The surface this binder covers is a largely hydrophobic stretch of helix, with neighbouring loops and strands, on the 14 kDa subunit of molluscan replication protein A. The binder is a helical miniprotein of 92 residues that meets it mainly through helices 2 and 4. Nothing here is measured in the lab: structures and binding effects alike are computational predictions.

Target sequence: MDNFARPRINGAMLSSYQGRNVCLLGVAKYVDNSGKFFTIHTSDGQDVKVEMQEPLNEYVAGLTEVHGTVNKNSIVCENYIVFSDEASGTFNMELYNQAVELQTKLPNHYITGVTQE

Starting binder: GSSEIDKLFKDVKKQLKKAKDDKEFSQVFFEHFIYFLTYAAFNGKFSKELKEFLKQLEKLFKKYSKNYNFSKDEYELFKNAFELLKSYLKNN

Co-folded model of the target and the binder:
């Protein structure tokens, strides 16, 4: 059941996931001067705005996983995880994106049937 | 080739052998295929152990899939998965 809650998506999928809680992974590269948002460069090469519910009090850069709700062309951030330099150095973005895209092609019945494993 | 991967393979093999129909077989197959691709992405490479695991999934498909009537959509999913695997094995 818990796997319904937060599917992994890429930038091209935003329009299909409006209003849904998702996991968006990419490289954080720009933080707004007021800390109200940052930009993430997604696994498929899209630049996506990550809207903060409270202003950032730290700089966010590097490989980052965002949990949040899709709002048009942006994500309203609920939580984010910045990966260590070591973890970032071993990450394969191309392979990650291919796994995400294959997963989105699975029928809905596979999604519901996964929860018991 | 660690004992952890060997245990996972034995478990997947057991589940694929016990699948009741095409949907259960496909579910088990794709759960593990996607899981291991994602794992490989976070570990930075398509390790020798992961390559072998995914090759063994393909062998299990070939061995047991003839017991089922897969839909056209299911065949396309399997085709896409094996083309992806072939691409990564050729490059690594």
């Amino acid at each position: 059941m818990d796997n319904f809650a937060r599917p992994r998506i890429n930038g091209a999928m935003l329009s299909s996931y409006q209003g849904r809680n998702v996991c968006l992974l990419g490289v954080a590269k720009y933080v707004d001067n007021s800390g109200k948002f940052f930009t993430i460069h997604t696994s498929d090469g899209q630049d996506v705005k990550v809207e903060m519910q409270e202003p950032l009090n730290e700089y966010v850069a590097g490989l980052t996983e965002v949990h949040g709700t899709v709002n048009k062309n942006s994500i309203v951030c609920e939580n984010y995880i910045v990966f260590s330099d070591e973890a970032s150095g071993t990450f394969n973005m191309e392979l990650y994106n291919q796994a995400v895209e294959l997963q989105t092609k699975l029928p809905n019945h596979y999604i519901t049937g996964v929860t018991q494993e | 080739g660690s004992s952890e991967i060997d245990k996972l393979f034995k478990d997947v093999k057991k589940q694929l052998k016990k699948a009741k129909d095409d949907k259960e077989f496909s579910q088990v197959f794709f759960e593990h295929f996607i899981y291991f691709l994602t794992y490989a992405a976070f570990n930075g490479k398509f390790s020798k152990e992961l390559k072998e695991f995914l090759k063994q999934l393909e062998k299990l498909f070939k061995k047991y899939s003839k017991n089922y009537n897969f839909s056209k959509d299911e065949y396309e999913l399997f085709k896409n998965a094996f083309e992806l695997l072939k691409s990564y094995l050729k490059n690594n």

Each variant is built on, and compared with, the working design, meaning the best so far. Replacements are always in the binder.

## Variant 1: I34L and F42M

Can other hydrophobic residues serve in helix 2? I34 rests against target L102 and Q103. F42 nestles among target R8, L25, F83, F91 and Y96, and hydrogen-bonds to the backbone of T90.

Prediction: a large loss, and the working design stays. The variant has no reliable placement on the target. Both replacements preserve greasiness but alter shape, so a close fit probably matters at one or both sites.

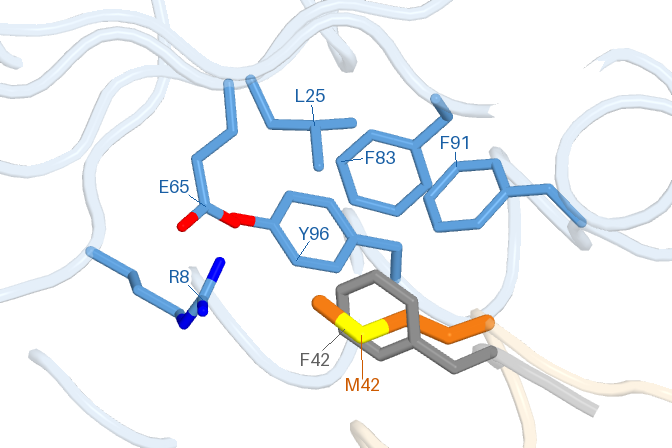
F42M beside target L25, F83, F91 and Y96, with the old side chain gray, the new one orange and target residues blue. These views use one predicted model apiece and draw its polar contacts as dashes; the text follows the consensus of the predictions, so the two can differ.

## Variant 2: F42V and G44L

What happens with valine at 42 and leucine in the following loop? F42 occupies the target's aromatic pocket, while G44 makes a backbone hydrogen bond with target T90.

Prediction: the modelled interaction gets much weaker, and both replacements are dropped. No dependable complex emerges. Valine may be too short to fill the pocket, though leucine could also disturb the loop.

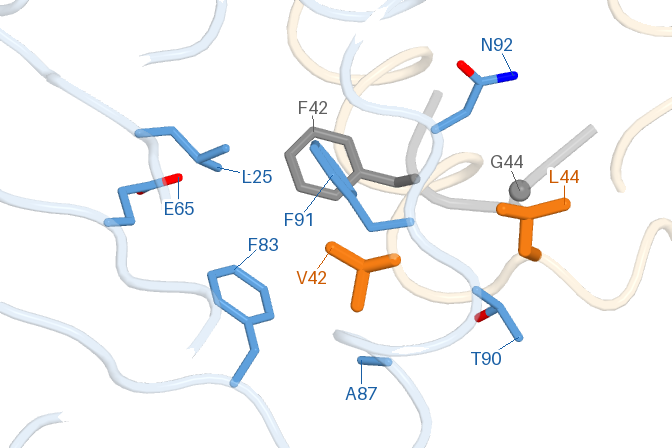
F42V and G44L with target L25, F83, T90 and F91.

## Variant 3: N80E and Y88F

How does helix 4 respond to adding a charge and removing a hydroxyl? N80 has no lasting contact with the target, and Y88 lies against target L95.

Prediction: a gain, making this the working design. E80 reaches target L102 and K105 and forms a salt bridge with the lysine, while F88 keeps the L95 contact. Glutamate's extra length and negative charge are a plausible explanation, although the two replacements are not tested separately.

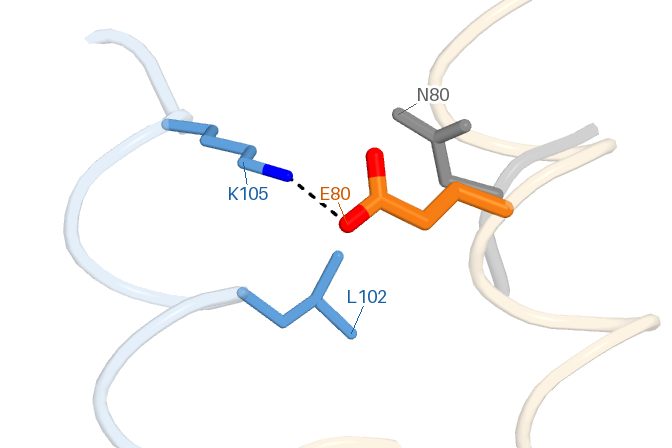
N80E with target L102 and K105.

## Variant 4: I34R and F42L

Will arginine at 34 and leucine at 42 suit this surface? I34 now touches target L102, Q103 and L106, and F42 sits in its pocket.

Prediction: binding is expected to be far weaker, so neither is kept. R34 only grazes target F4 and Q103. L42 holds on to target F83 and F91 but loses R8, L25 and Y96. Thinner hydrophobic packing at both sites is the likely cost.

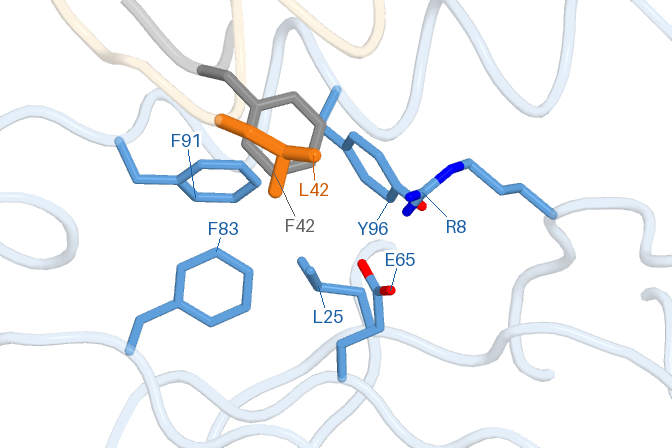
F42L with target R8, L25, F83, F91 and Y96.

## Variant 5: S26R and A41D

What if two small residues become charged? S26 touches target Y110. A41 lies against target L95 and Y96, and its backbone hydrogen-bonds to that of N92.

Prediction: this is a much poorer predicted binder and is set aside. Its position on the target is uncertain. Aspartate would put a charge in a snug, largely nonpolar spot, and the long arginine may add trouble of its own.

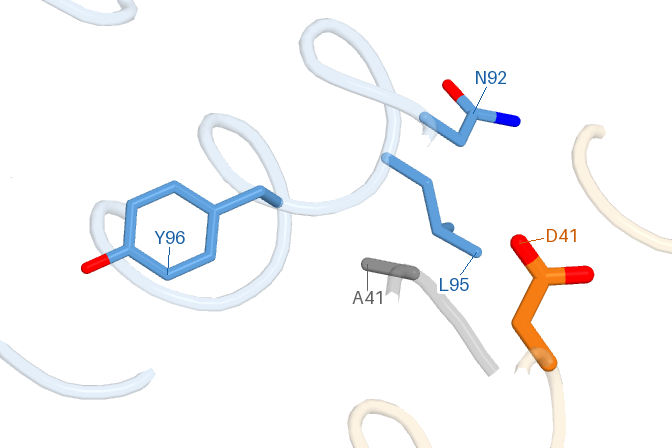
A41D, laid onto the earlier design's pose, with target N92, L95 and Y96.

## Variant 6: I34Y and F42V

Can an aromatic ring be added at 34 while one is removed at 42? I34 covers target L102, Q103 and L106, and F42 reaches target L25, F83, F91 and Y96, along with R8.

Prediction: a large loss leaves the working design unchanged. The model finds no convincing way to dock the variant. F42V has now fared badly with two different partners, which casts suspicion on it without clearing tyrosine.

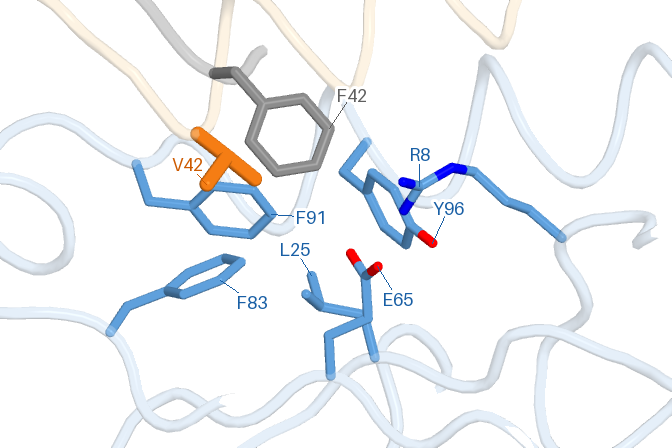
F42V with target L25, F83, F91 and Y96.

## Variant 7: S26F and L77V

What comes of enlarging one side chain and shortening another? S26 meets target Y110, and L77 leans on target K105 and L106.

Prediction: the pair is expected to reduce affinity sharply and is discarded. F26 and V77 touch the same target residues as their predecessors, so the contacts do not explain the result. Crowding at 26, or valine's weaker preference for helices, might contribute.

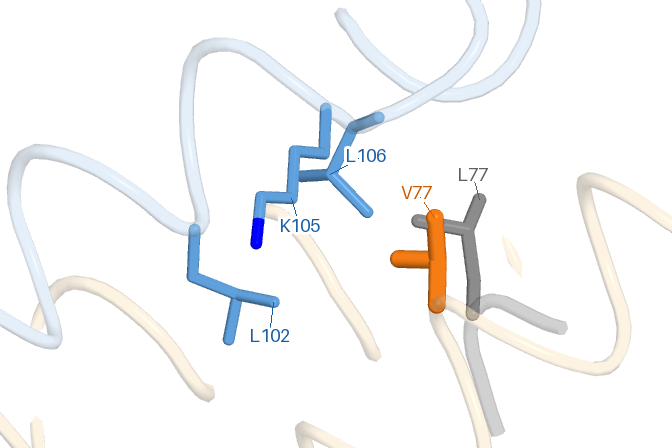
L77V with target L102, K105 and L106.

## Variant 8: L37M and A41N

How do methionine and asparagine fare in helix 2? L37 rests on target A99. A41 sits against target L95 and Y96, with its backbone bonded to N92.

Prediction: the modelled interaction weakens greatly, and the variant is not kept. M37 still meets target A99. N41 touches target F91 and N92 and hydrogen-bonds to the N92 backbone, but leaves L95 and Y96. The whole binder shifts: I34, for example, trades target L102 for R8, and F42 loses R8. Asparagine may be too large or polar for alanine's niche.

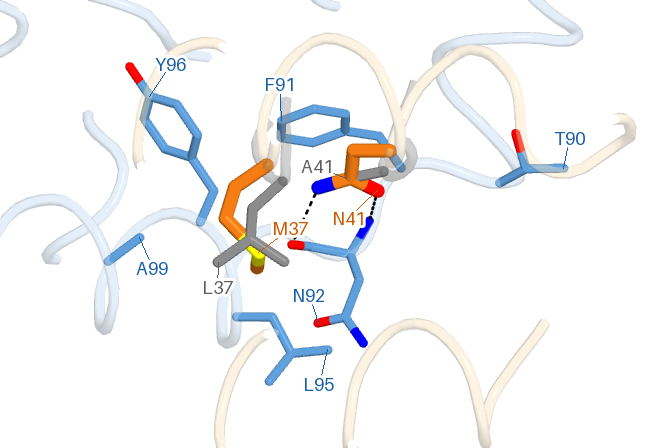
A41N and L37M, with the old binder laid onto the new pose, beside target F91, N92, L95, Y96 and A99.

## Variant 9: E31T and N43T

What does threonine do at these two positions? E31 touches target T112, while N43, in the loop, just brushes target T90.

Prediction: essentially no change, so the working design stands. T31 hydrogen-bonds to the backbone of target Y110, and T43 remains on the fringe of T90. The new bond may simply make up for the contact it replaces.

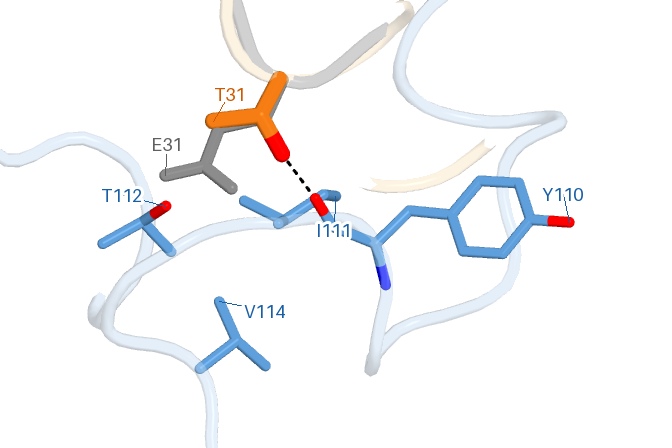
E31T with target Y110, I111 and T112.

## Variant 10: Y35F and N43I

Does it matter if these side chains become less polar? Y35 makes no consistent target contact, and N43 only skims target T90.

Prediction: binding is expected to stay about the same, and neither is adopted. F35 remains out of contact and I43 hardly reaches T90. Extra hydrophobicity probably offers little where there is nothing to bury it against.

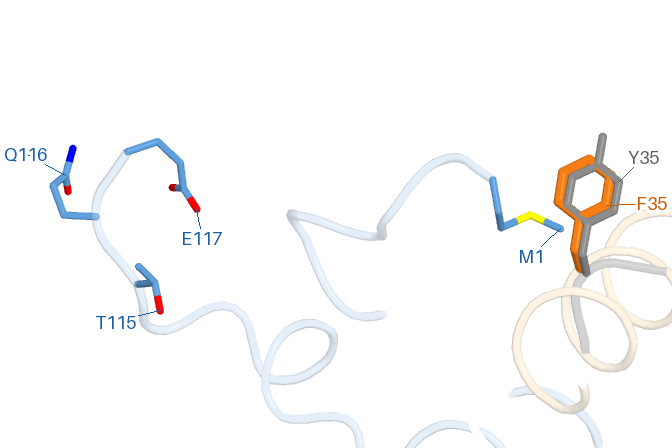
Y35F with target M1, T115, Q116 and E117.

## Variant 11: F30W and L77Y

How do larger aromatic side chains fit around target L106? Both F30 and L77 touch that leucine, and L77 also meets target K105.

Prediction: a loss, so F30 and L77 remain. W30 keeps L106 and adds target Y110, while Y77 keeps L106 but exchanges K105 for P107. The rings may fit less neatly around the leucine, even though they reach new neighbours.

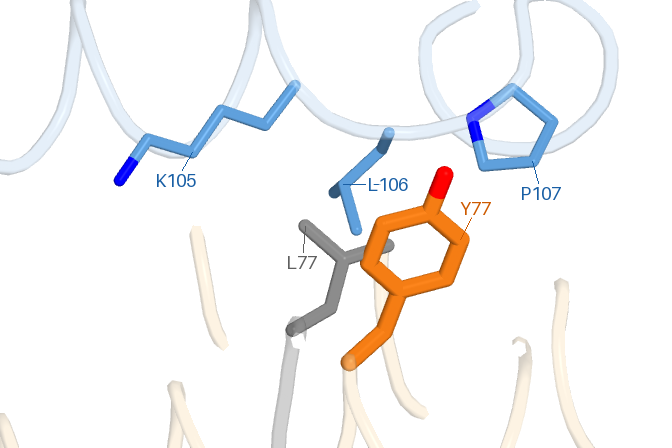
L77Y with target K105, L106 and P107.

## Variant 12: T38I and G44P

What follows from isoleucine in helix 2 and proline in the loop? T38 makes only glancing contact with target R8 and A99. G44 shares a backbone hydrogen bond with target T90.

Prediction: the pair is expected to enhance affinity and joins the working design. I38 settles against target R8, Y96 and A99. P44, which has no backbone NH to donate, rests against T90 without the hydrogen bond. Nearby, A41 picks up target F91 and F42 loses R8. Isoleucine may fill a gap and proline may steady the loop, but their shares cannot be separated.

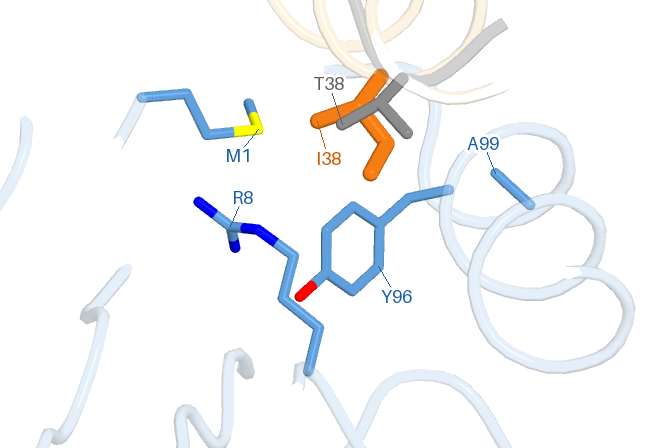
T38I with target R8, Y96 and A99.

## Variant 13: V28A and Y35K

What is the effect of trimming one helix 2 residue and charging another? Neither V28 nor Y35 holds a steady contact with the target.

Prediction: no appreciable difference, and the working design carries on. A28 and K35 also stay clear of the target, which presumably explains the tolerance.

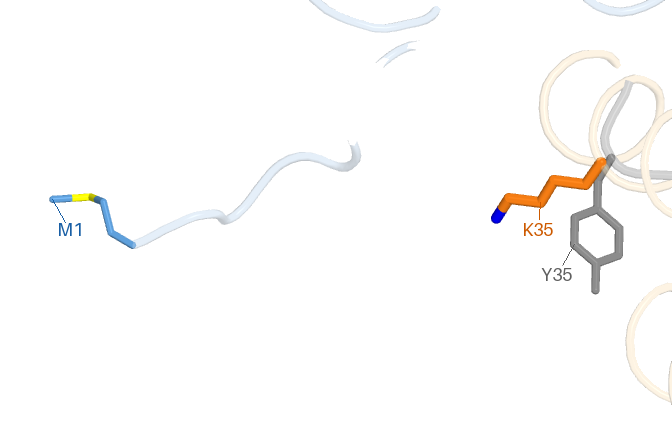
Y35K with target M1.

## Variant 14: I34E and A41E

Can helix 2 take glutamate at both sites? I34 lies on target L102 and Q103. A41 is surrounded by target F91, N92, L95 and Y96 and retains its backbone bond to N92.

Prediction: binding is predicted to be far weaker, and both are rejected. No trustworthy bound arrangement appears. Burying carboxylates against mostly nonpolar surface is costly because they must shed water, and position 41 probably also lacks room.

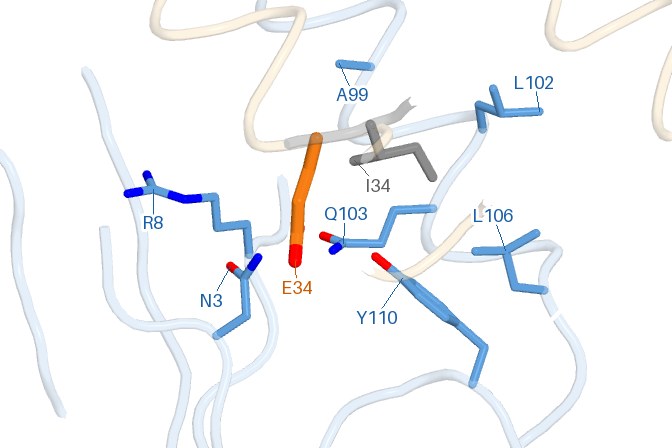
I34E, laid onto the earlier design's pose, with target L102, Q103 and L106.

## Variant 15: Q27Y and E31M

How does target Y110 respond to more hydrophobic neighbours? Q27 and E31 both touch it, and Q27 also hydrogen-bonds to the backbone of target H109.

Prediction: the modelled interaction holds level, so Q27 and E31 stay. Y27 and M31 both lie against Y110, but the H109 bond disappears. That bond may be worth little, or the new packing may offset it.

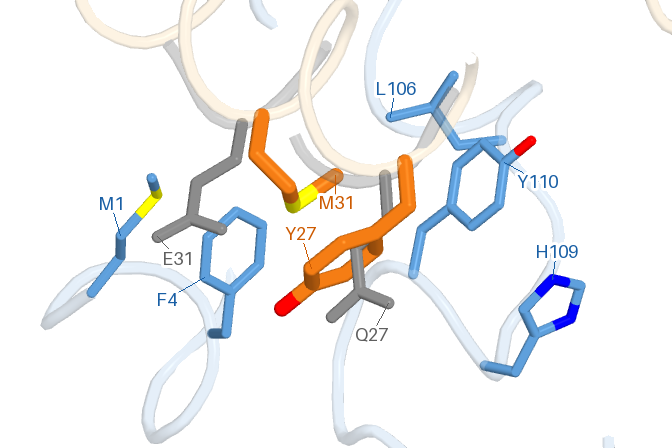
Q27Y and E31M with target H109 and Y110.

## Variant 16: L77F and E80Y

What about aromatic rings beside target K105? L77 touches that lysine and target L106. E80 forms the salt bridge with it and also meets target L102.

Prediction: this is a poorer predicted binder, and it is not carried forward. F77 keeps K105 but loses L106. Y80 still touches L102 and K105 but cannot make a salt bridge. Either loss could be responsible, and the result fits a role for the charge pair introduced in variant 3.

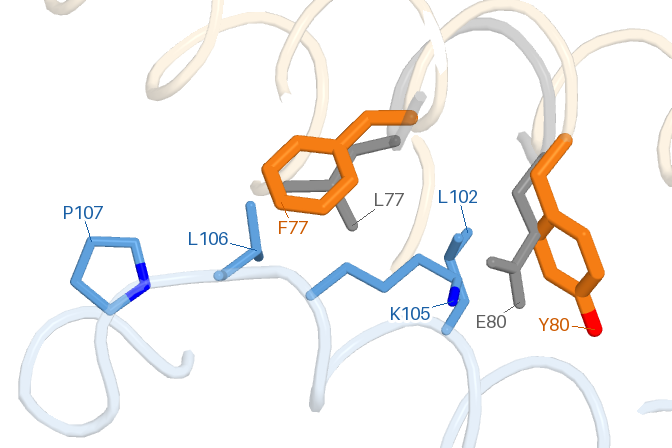
L77F and E80Y with target L102, K105 and L106.

## Variant 17: F30L and I38F

What happens if 30 gives up a ring and 38 acquires one? F30 lies against target L106, and I38 against target R8, Y96 and A99.

Prediction: neither a clear gain nor a clear loss, and the working design is retained. L30 keeps L106, while F38 extends its contacts to target V100, Q103 and I111. The binder shifts, with F42 regaining target R8, Q27 losing Y110 and A41 losing F91. The ring's wider reach may be cancelled by losses elsewhere.

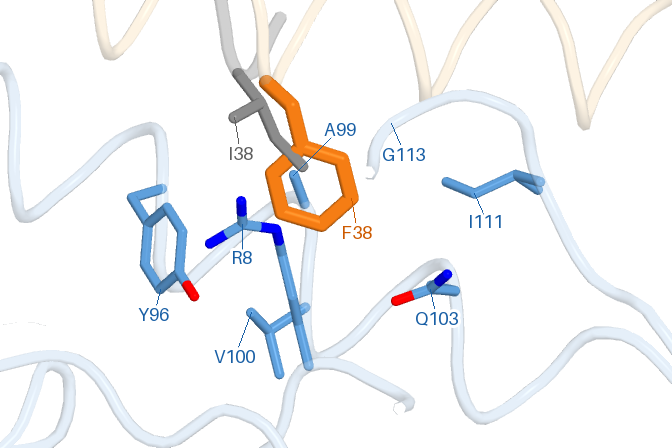
I38F with target R8, Y96, A99, V100, Q103 and I111.

## Variant 18: E31K and N67K

Do added lysines make a difference? E31 touches target Y110, whereas N67, in helix 3, has no regular target contact.

Prediction: affinity is expected to be much the same, and neither is kept. Neither lysine engages the target steadily, suggesting that the contact made by E31 is dispensable.

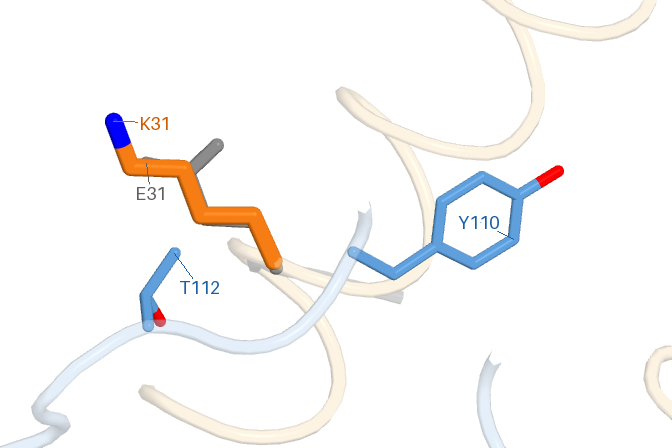
E31K with target Y110 and T112.

## What this target wants

The best design is variant 12, carrying T38I, G44P, N80E and Y88F. Its predicted binding is far stronger than that of the starting binder, and its interface is modelled with confidence.

Final binder: GSSEIDKLFKDVKKQLKKAKDDKEFSQVFFEHFIYFLIYAAFNPKFSKELKEFLKQLEKLFKKYSKNYNFSKDEYELFKEAFELLKSFLKNN

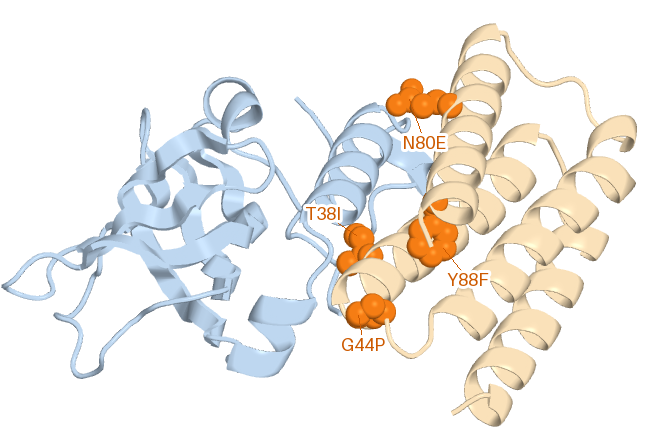
The whole final complex, with the target pale blue, the binder pale orange and side chains that differ from the start as orange spheres.

The predictions favor a closely fitted hydrophobic face on binder helix 2. It uses phenylalanine at 42 for the pocket of target L25, F83, F91 and Y96, tiny alanine at 41 with its backbone bonded to target N92, and isoleucine at 34 against target L102 and Q103. Every variant that alters one of these is a large predicted loss, although each changes two residues at once. Binder F30, F33 and L37 complete the face. The predictions also favor isoleucine at 38 together with proline at 44, over target Y96 and T90 respectively.

On helix 4, they favor leucine at 77 against target K105 and L106, and glutamate at 80 to pair with K105. Binder L84 and F88 cover target Q98, L102 and L95. Binder positions 27, 28, 31, 35, 43 and 67 tolerate the replacements tried, with no predicted gain.

The changes to avoid, on these predictions, are removing the ring at 42, putting larger polar or charged residues at 41, placing a charge at 34, and swapping leucine at 77 for valine or an aromatic residue. Bulk at 26 is also suspect. Reaching more of the target does not by itself improve predicted binding, and a side chain's shape and charge appear to matter more.